The target is a bacterial four-helix bundle protein. Its sequence is: MTELVPMDGHGTHHMAMAPRRRRNLLHQLDVYRCALQLYQAVRRIVSYFPRGEADLRSQMRRASRSVPFNIGEGVGKRGNARAASYEIALGETKEIIVALDCVEIDKLAPFEEVIAAQDLADRCAAMLTKLIGSVDRGRTP

The site is a helical surface running from the target's F111 and I115, past acidic D119 and D122, to M127 and basic K130, with H27 alongside. A 94-residue minibinder meets it mainly through its second and third helices. All structures and binding outcomes here come from computation, not experiment.

The starting binder is: MSAEEIGRKIMEALIKEYKDFIKAADEEFKGLDADERFYVEGKPVYDKLGALYKFVRKSPNLSEDLKRELYLKLKEIRRAHLEKLMKEAEEEEE

Each step makes one change to the binder and compares it with the reference, the best design so far.

Problem: The binder's K43, in helix 2, only grazes the target's R123. Is the K43Y variant predicted to bind more tightly than the reference?

Solution: No; predicted binding is weaker, and the variant cannot be placed reliably. So faint an original contact does little to explain the loss.

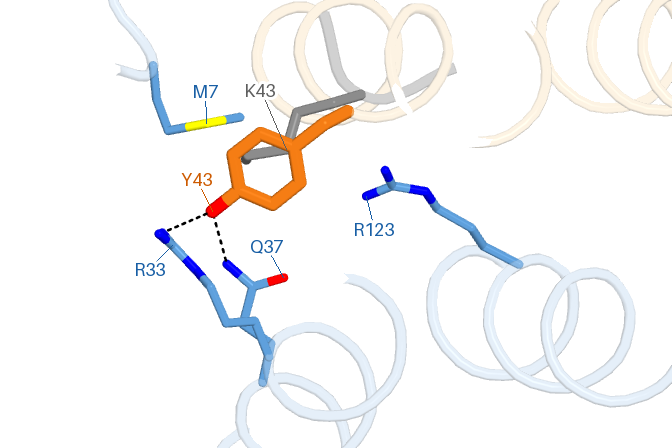
K43Y near the target's M7, R33, Q37 and R123, with the old side chain gray, the new one orange and target residues blue. Dashes in these pictures mark polar contacts in a single prediction; the text goes by what most predictions agree on, which may be fewer bonds.

Problem: The binder's E36, in helix 2, forms a salt bridge with the target's R23 and a hydrogen bond to its H27. Does E36L reduce predicted binding?

Solution: Yes, greatly, and no dependable pose emerges. Leucine can form neither polar bond, which may account for the drop.

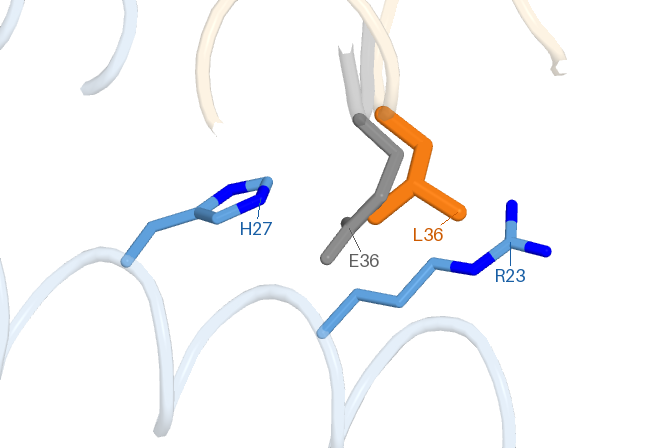
E36L with the target's R23 and H27.

Problem: The binder's loop residue D33 also pairs with the target's R23. Does D33F damage the modelled interface?

Solution: Yes, binding likely suffers, and the binder's placement becomes uncertain. An uncharged ring is probably a poor substitute for an acid beside arginine.

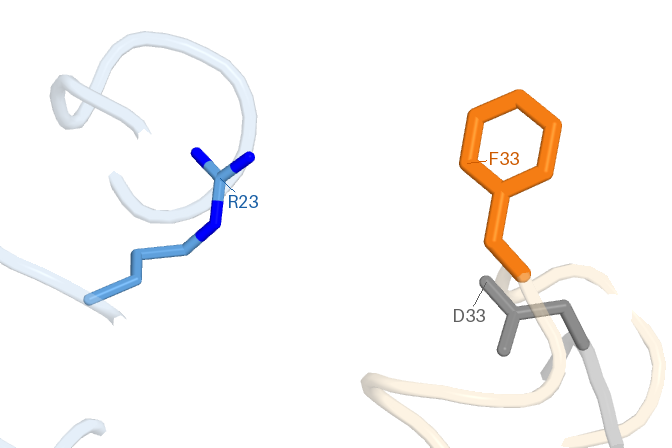
D33F with the target's R23.

Problem: The binder's E36 still bonds to the target's R23 and H27. Does E36S do anything to predicted binding?

Solution: Yes, it weakens it, though less than leucine does. Again the pose is unreliable. Serine is polar, but presumably lacks the reach and charge to replace glutamate.

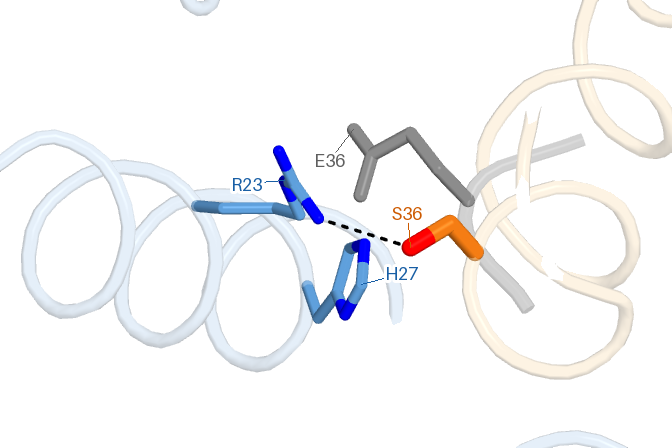
E36S with the target's R23 and H27.

Problem: The binder's D65, in helix 3, has no lasting contact with the target. Does D65E tend to improve or spoil predicted binding?

Solution: It seems to do neither. Glutamate keeps the charge and likewise makes no lasting contact. Elsewhere, the binder's R78 gains a salt bridge to the target's D122, while its E93 loses one to R137.

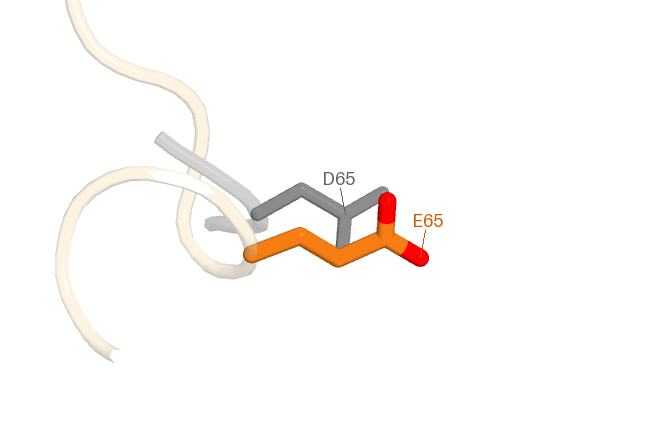
D65E, with no target residue near enough to draw.

Problem: The binder's L82, in helix 3, rests against the target's A126. Is it correct that L82E outperforms the reference in predicted binding?

Solution: No; performance is on par. Glutamate still packs against A126 and adds a salt bridge to the target's R123. The cost of shedding water from a charged group may cancel that gain.

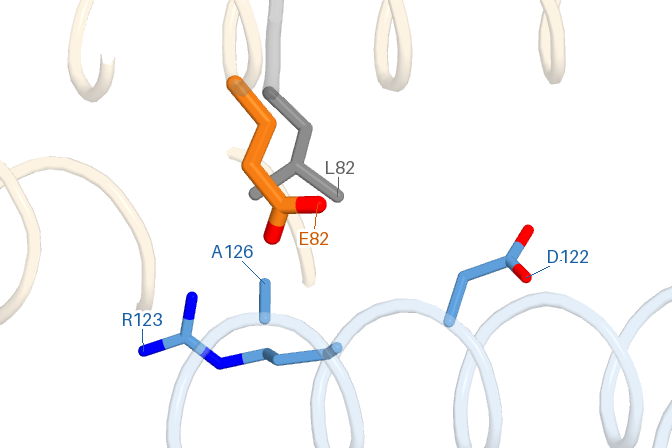
L82E with the target's D122, R123 and A126.

Problem: The binder's Y71, in helix 3, lies against the target's F111 and E112. Is the Y71D variant expected to bind more tightly?

Solution: No; predicted binding is far weaker, with no trustworthy pose. Aspartate probably leaves F111 uncovered while bringing a negative charge toward E112.

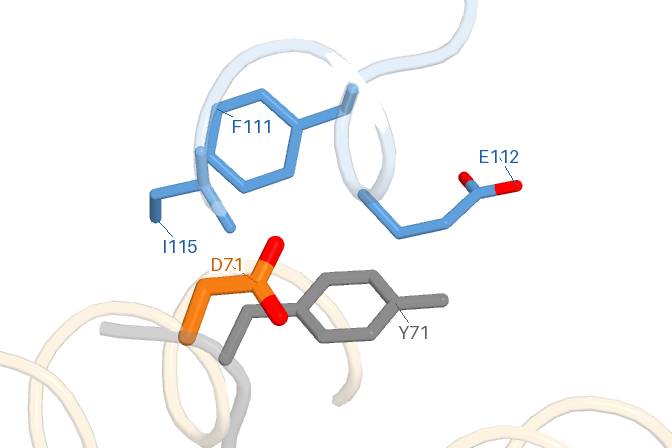
Y71D, laid onto the earlier design's pose, with the target's F111, E112 and I115.

Problem: The binder's A89, late in helix 3, touches the target's K130. Does A89H reduce predicted binding?

Solution: No, it increases it. Histidine hydrogen-bonds to K130, while the binder's E93 loses its salt bridge to that lysine. A neutral imidazole can accept a hydrogen bond, which plausibly suits this spot better than a methyl group. A89H joins the reference.

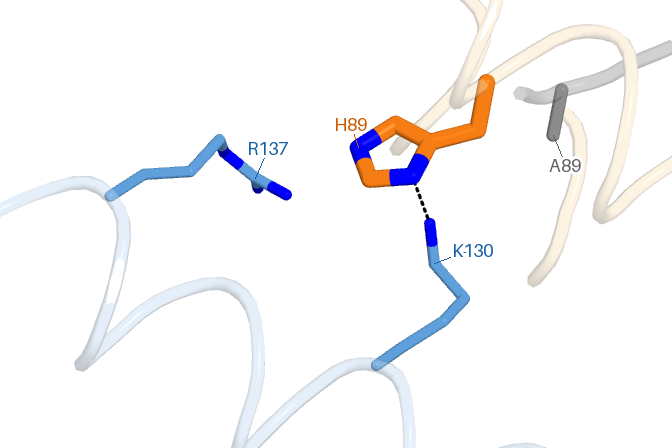
A89H with the target's K130 and R137.

Problem: The binder's Y46, in helix 2, packs against the target's D119, L120 and R123. Does Y46F damage the modelled interface?

Solution: No, binding likely holds. Phenylalanine keeps the same partners, although the binder's Y53 slips off the target's A116. The hydroxyl appears dispensable, but with no gain the reference keeps tyrosine.

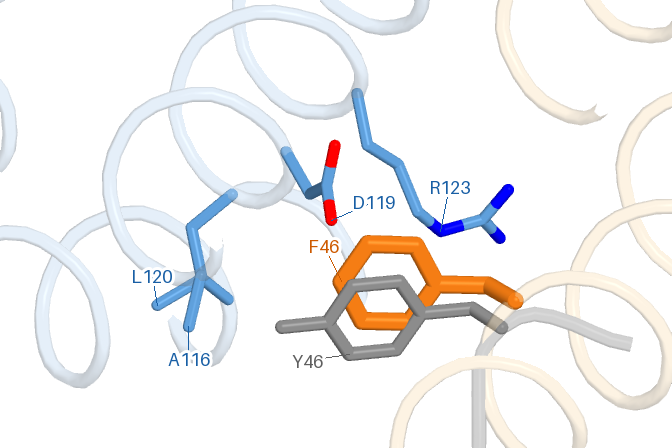
Y46F with the target's A116, D119, L120 and R123.

Problem: In the current reference, the binder's E36 only brushes the target's R23. Does E36K do anything to predicted binding?

Solution: Yes, it weakens it. Lysine finds no stable partner and the binder shifts: its D33 loses the target's R23, and its Y39 leaves H27 and M127 for K130. Repulsion from R23 may contribute. Every replacement tried here removes the acid and fares worse, suggesting that the charge helps even without close contact.

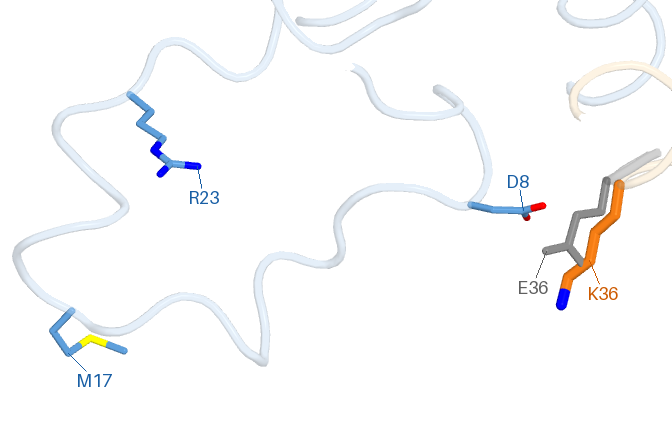
E36K with the target's D8, M17 and R23.

Problem: The binder's L82 now lies against the target's D122 and A126. Does L82V tend to improve or spoil predicted binding?

Solution: It tends to spoil it. Valine scarcely reaches A126, and the pose moves. Since glutamate is tolerated, length seems to matter more here than hydrophobicity; valine's branching also suits helices less well.

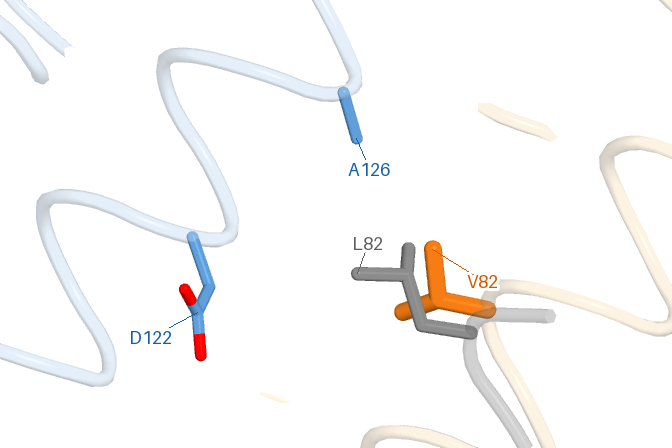
L82V with the target's D122 and A126.

Problem: The binder's F29, in helix 1, makes no persistent target contact. Is it correct that F29K outperforms the reference in predicted binding?

Solution: No; it underperforms by a wide margin. Lysine makes no persistent contact either, yet the pose shifts, and the binder's Y53, R68 and M86 lose interactions with the target's D119, E104 and K130, respectively. The phenylalanine may support the binder's own fold, holding its contact helices in place.

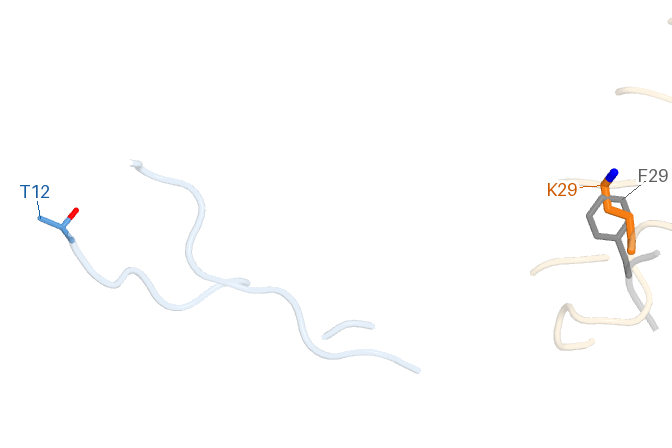
F29K with the target's T12.

Problem: The binder's Y39, in helix 2, sits against the target's H27 and M127. Is the Y39W variant predicted to bind more tightly?

Solution: Yes, it is. Tryptophan keeps both partners, extends to the target's K130 and L131, and hydrogen-bonds to H27. The larger ring probably fills this partly nonpolar patch better, outweighing lost salt bridges from the binder's D33 and R68 to the target's R23 and E104. The reference now carries A89H+Y39W.

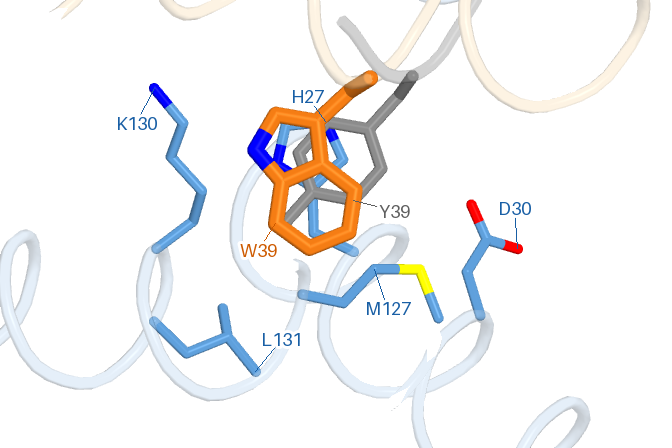
Y39W with the target's H27, D30, M127, K130 and L131.

Problem: The binder's M86, in helix 3, stretches across the target's A126, T129 and K130. Does M86D reduce predicted binding?

Solution: Yes, sharply. Aspartate forms a salt bridge with K130 but gives up the packing, and the binder's R78, R79 and L82 lose contacts with the target's D122. One charge pair apparently cannot replace methionine's broad nonpolar surface.

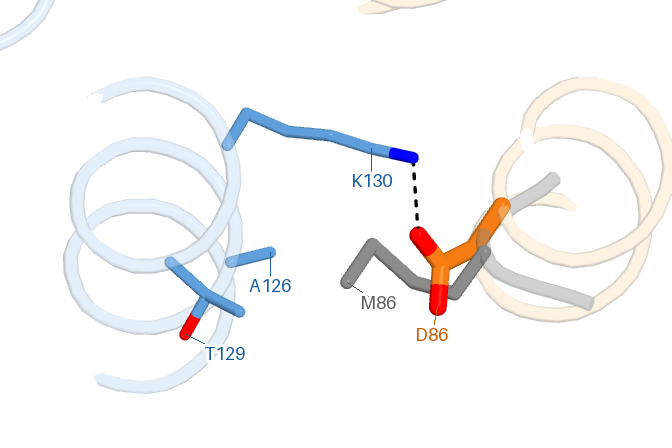
M86D with the target's A126, T129 and K130.

Problem: The binder's Y71 still covers the target's F111 and E112. Does Y71F damage the modelled interface?

Solution: No, binding likely holds. Phenylalanine retains both and adds the target's I115, although the binder's W39 loses its hydrogen bond to H27 and its R57 the salt bridge to E112. Taken with Y71D, this suggests that the ring is what counts. Tyrosine stays.

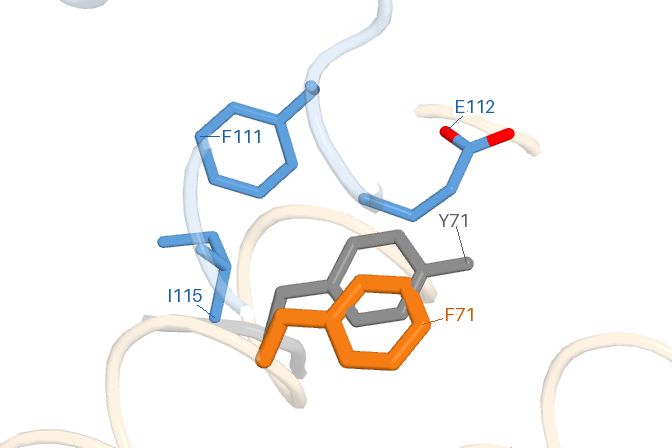
Y71F with the target's F111, E112 and I115.

Problem: The binder's K75, in helix 3, pairs with the target's E104, packs against I115 and hydrogen-bonds to Q118. Does K75R do anything to predicted binding?

Solution: Yes, it strengthens it. Arginine has the same partners, and the binder's E36 loses touch with the target's R23, so the contacts alone do not explain the gain. The broad guanidinium group may bridge E104 and Q118 with better geometry. K75R joins the reference.

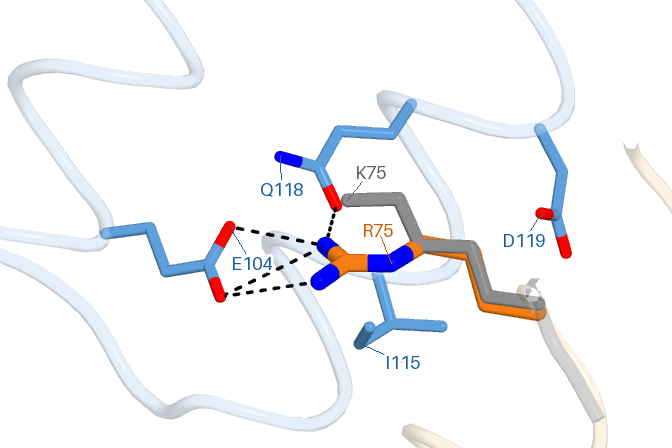
K75R with the target's E104, I115, Q118 and D119.

Problem: The binder's G50, in helix 2, has no regular contact with the target. Does G50L tend to improve or spoil predicted binding?

Solution: It tends to spoil it severely. Leucine gains no target partner, while the binder's R75 loses its polar bonds to the target's E104 and Q118, and its R78 stops packing against D119. The added bulk may crowd neighboring side chains or push the binder's helices apart.

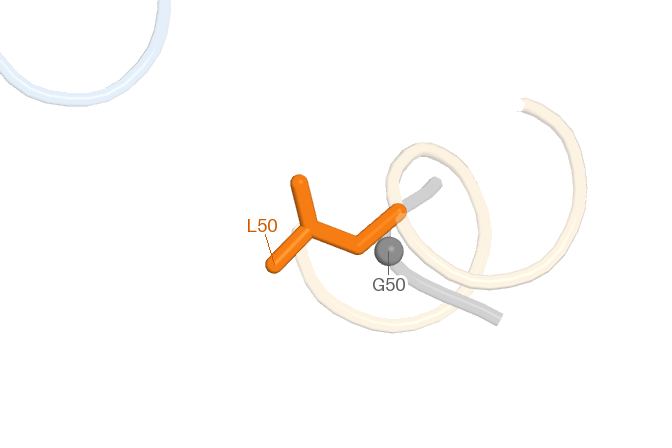
G50L, with no target residue within drawing range.

Problem: The binder's Y46 continues to span the target's D119, L120 and R123. Is it correct that Y46L outperforms the reference in predicted binding?

Solution: No; it falls far short. Leucine keeps only R123, and the binder's L82 parts from the target's A126. Because phenylalanine is tolerated, the position seems to need a broad, flat ring rather than just a nonpolar group.

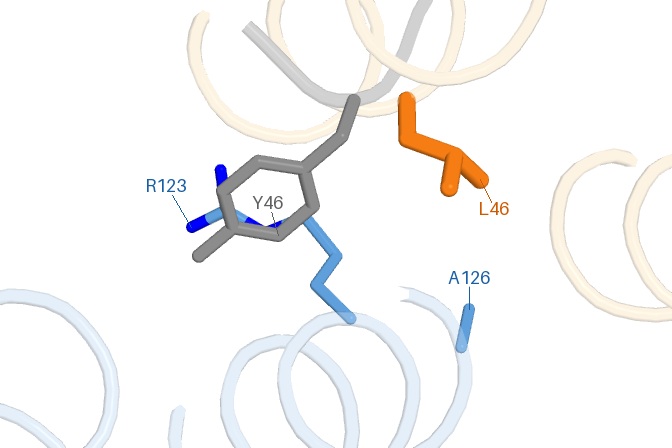
Y46L, with the old binder laid onto the new pose, beside the target's R123 and A126.

Problem: The binder's R78, in helix 3, packs against the target's D119 and D122 and forms salt bridges with both. Is the R78F variant expected to bind more tightly?

Solution: No, predicted binding is essentially unchanged. Phenylalanine keeps only the packing against D119, and the binder's R75 loses its bonds to the target's E104 and Q118. New contacts may compensate: the binder's W39, L49 and R68 engage the target's V31, D119 and E104, respectively. Arginine stays.

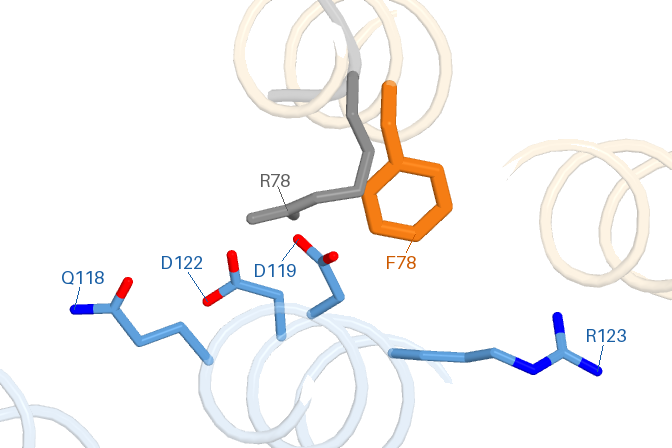
R78F with the target's Q118, D119, D122 and R123.

The best design carries A89H+Y39W+K75R. It has a confidently modelled interface and is predicted to bind far better than the start. Its sequence is: MSAEEIGRKIMEALIKEYKDFIKAADEEFKGLDADERFWVEGKPVYDKLGALYKFVRKSPNLSEDLKRELYLKLREIRRAHLEKLMKEHEEEEE

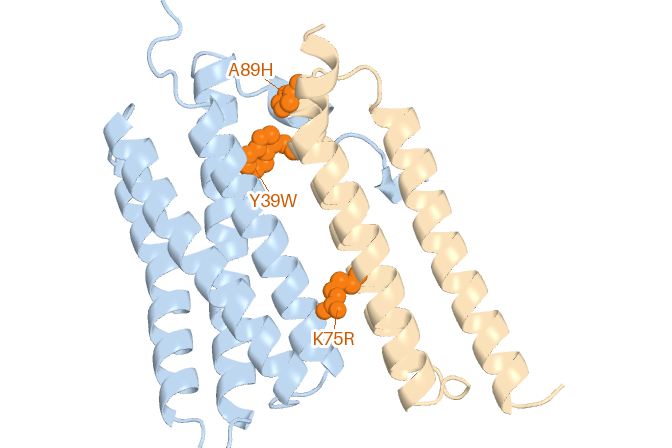
The final complex, with the target pale blue, the binder pale orange and side chains that differ from the start as orange spheres.

Against this target, the predictions favor aromatic rings at three binder positions: tryptophan at 39, against the target's H27, M127 and L131; tyrosine or phenylalanine at 46, over D119, L120 and R123; and either of those at 71, over F111. They also favor arginine at 75 for the target's E104 and Q118, histidine at 89 and methionine at 86 beside K130, and a side chain at 82 long enough to reach A126. The binder's F38, Y53, R57 and R79 also make contacts, but are untested.

The predictions argue for keeping the binder's acidic D33 and E36, and its F29, K43 and G50, despite their slight or absent contacts in the final model. They disfavor leucine at 46, valine at 82 and aspartate at 71 or 86. Salt bridges alone are a poor guide: adding one at 82 or removing those at 78 leaves predicted binding about the same, while trading packing for one at 86 costs a great deal.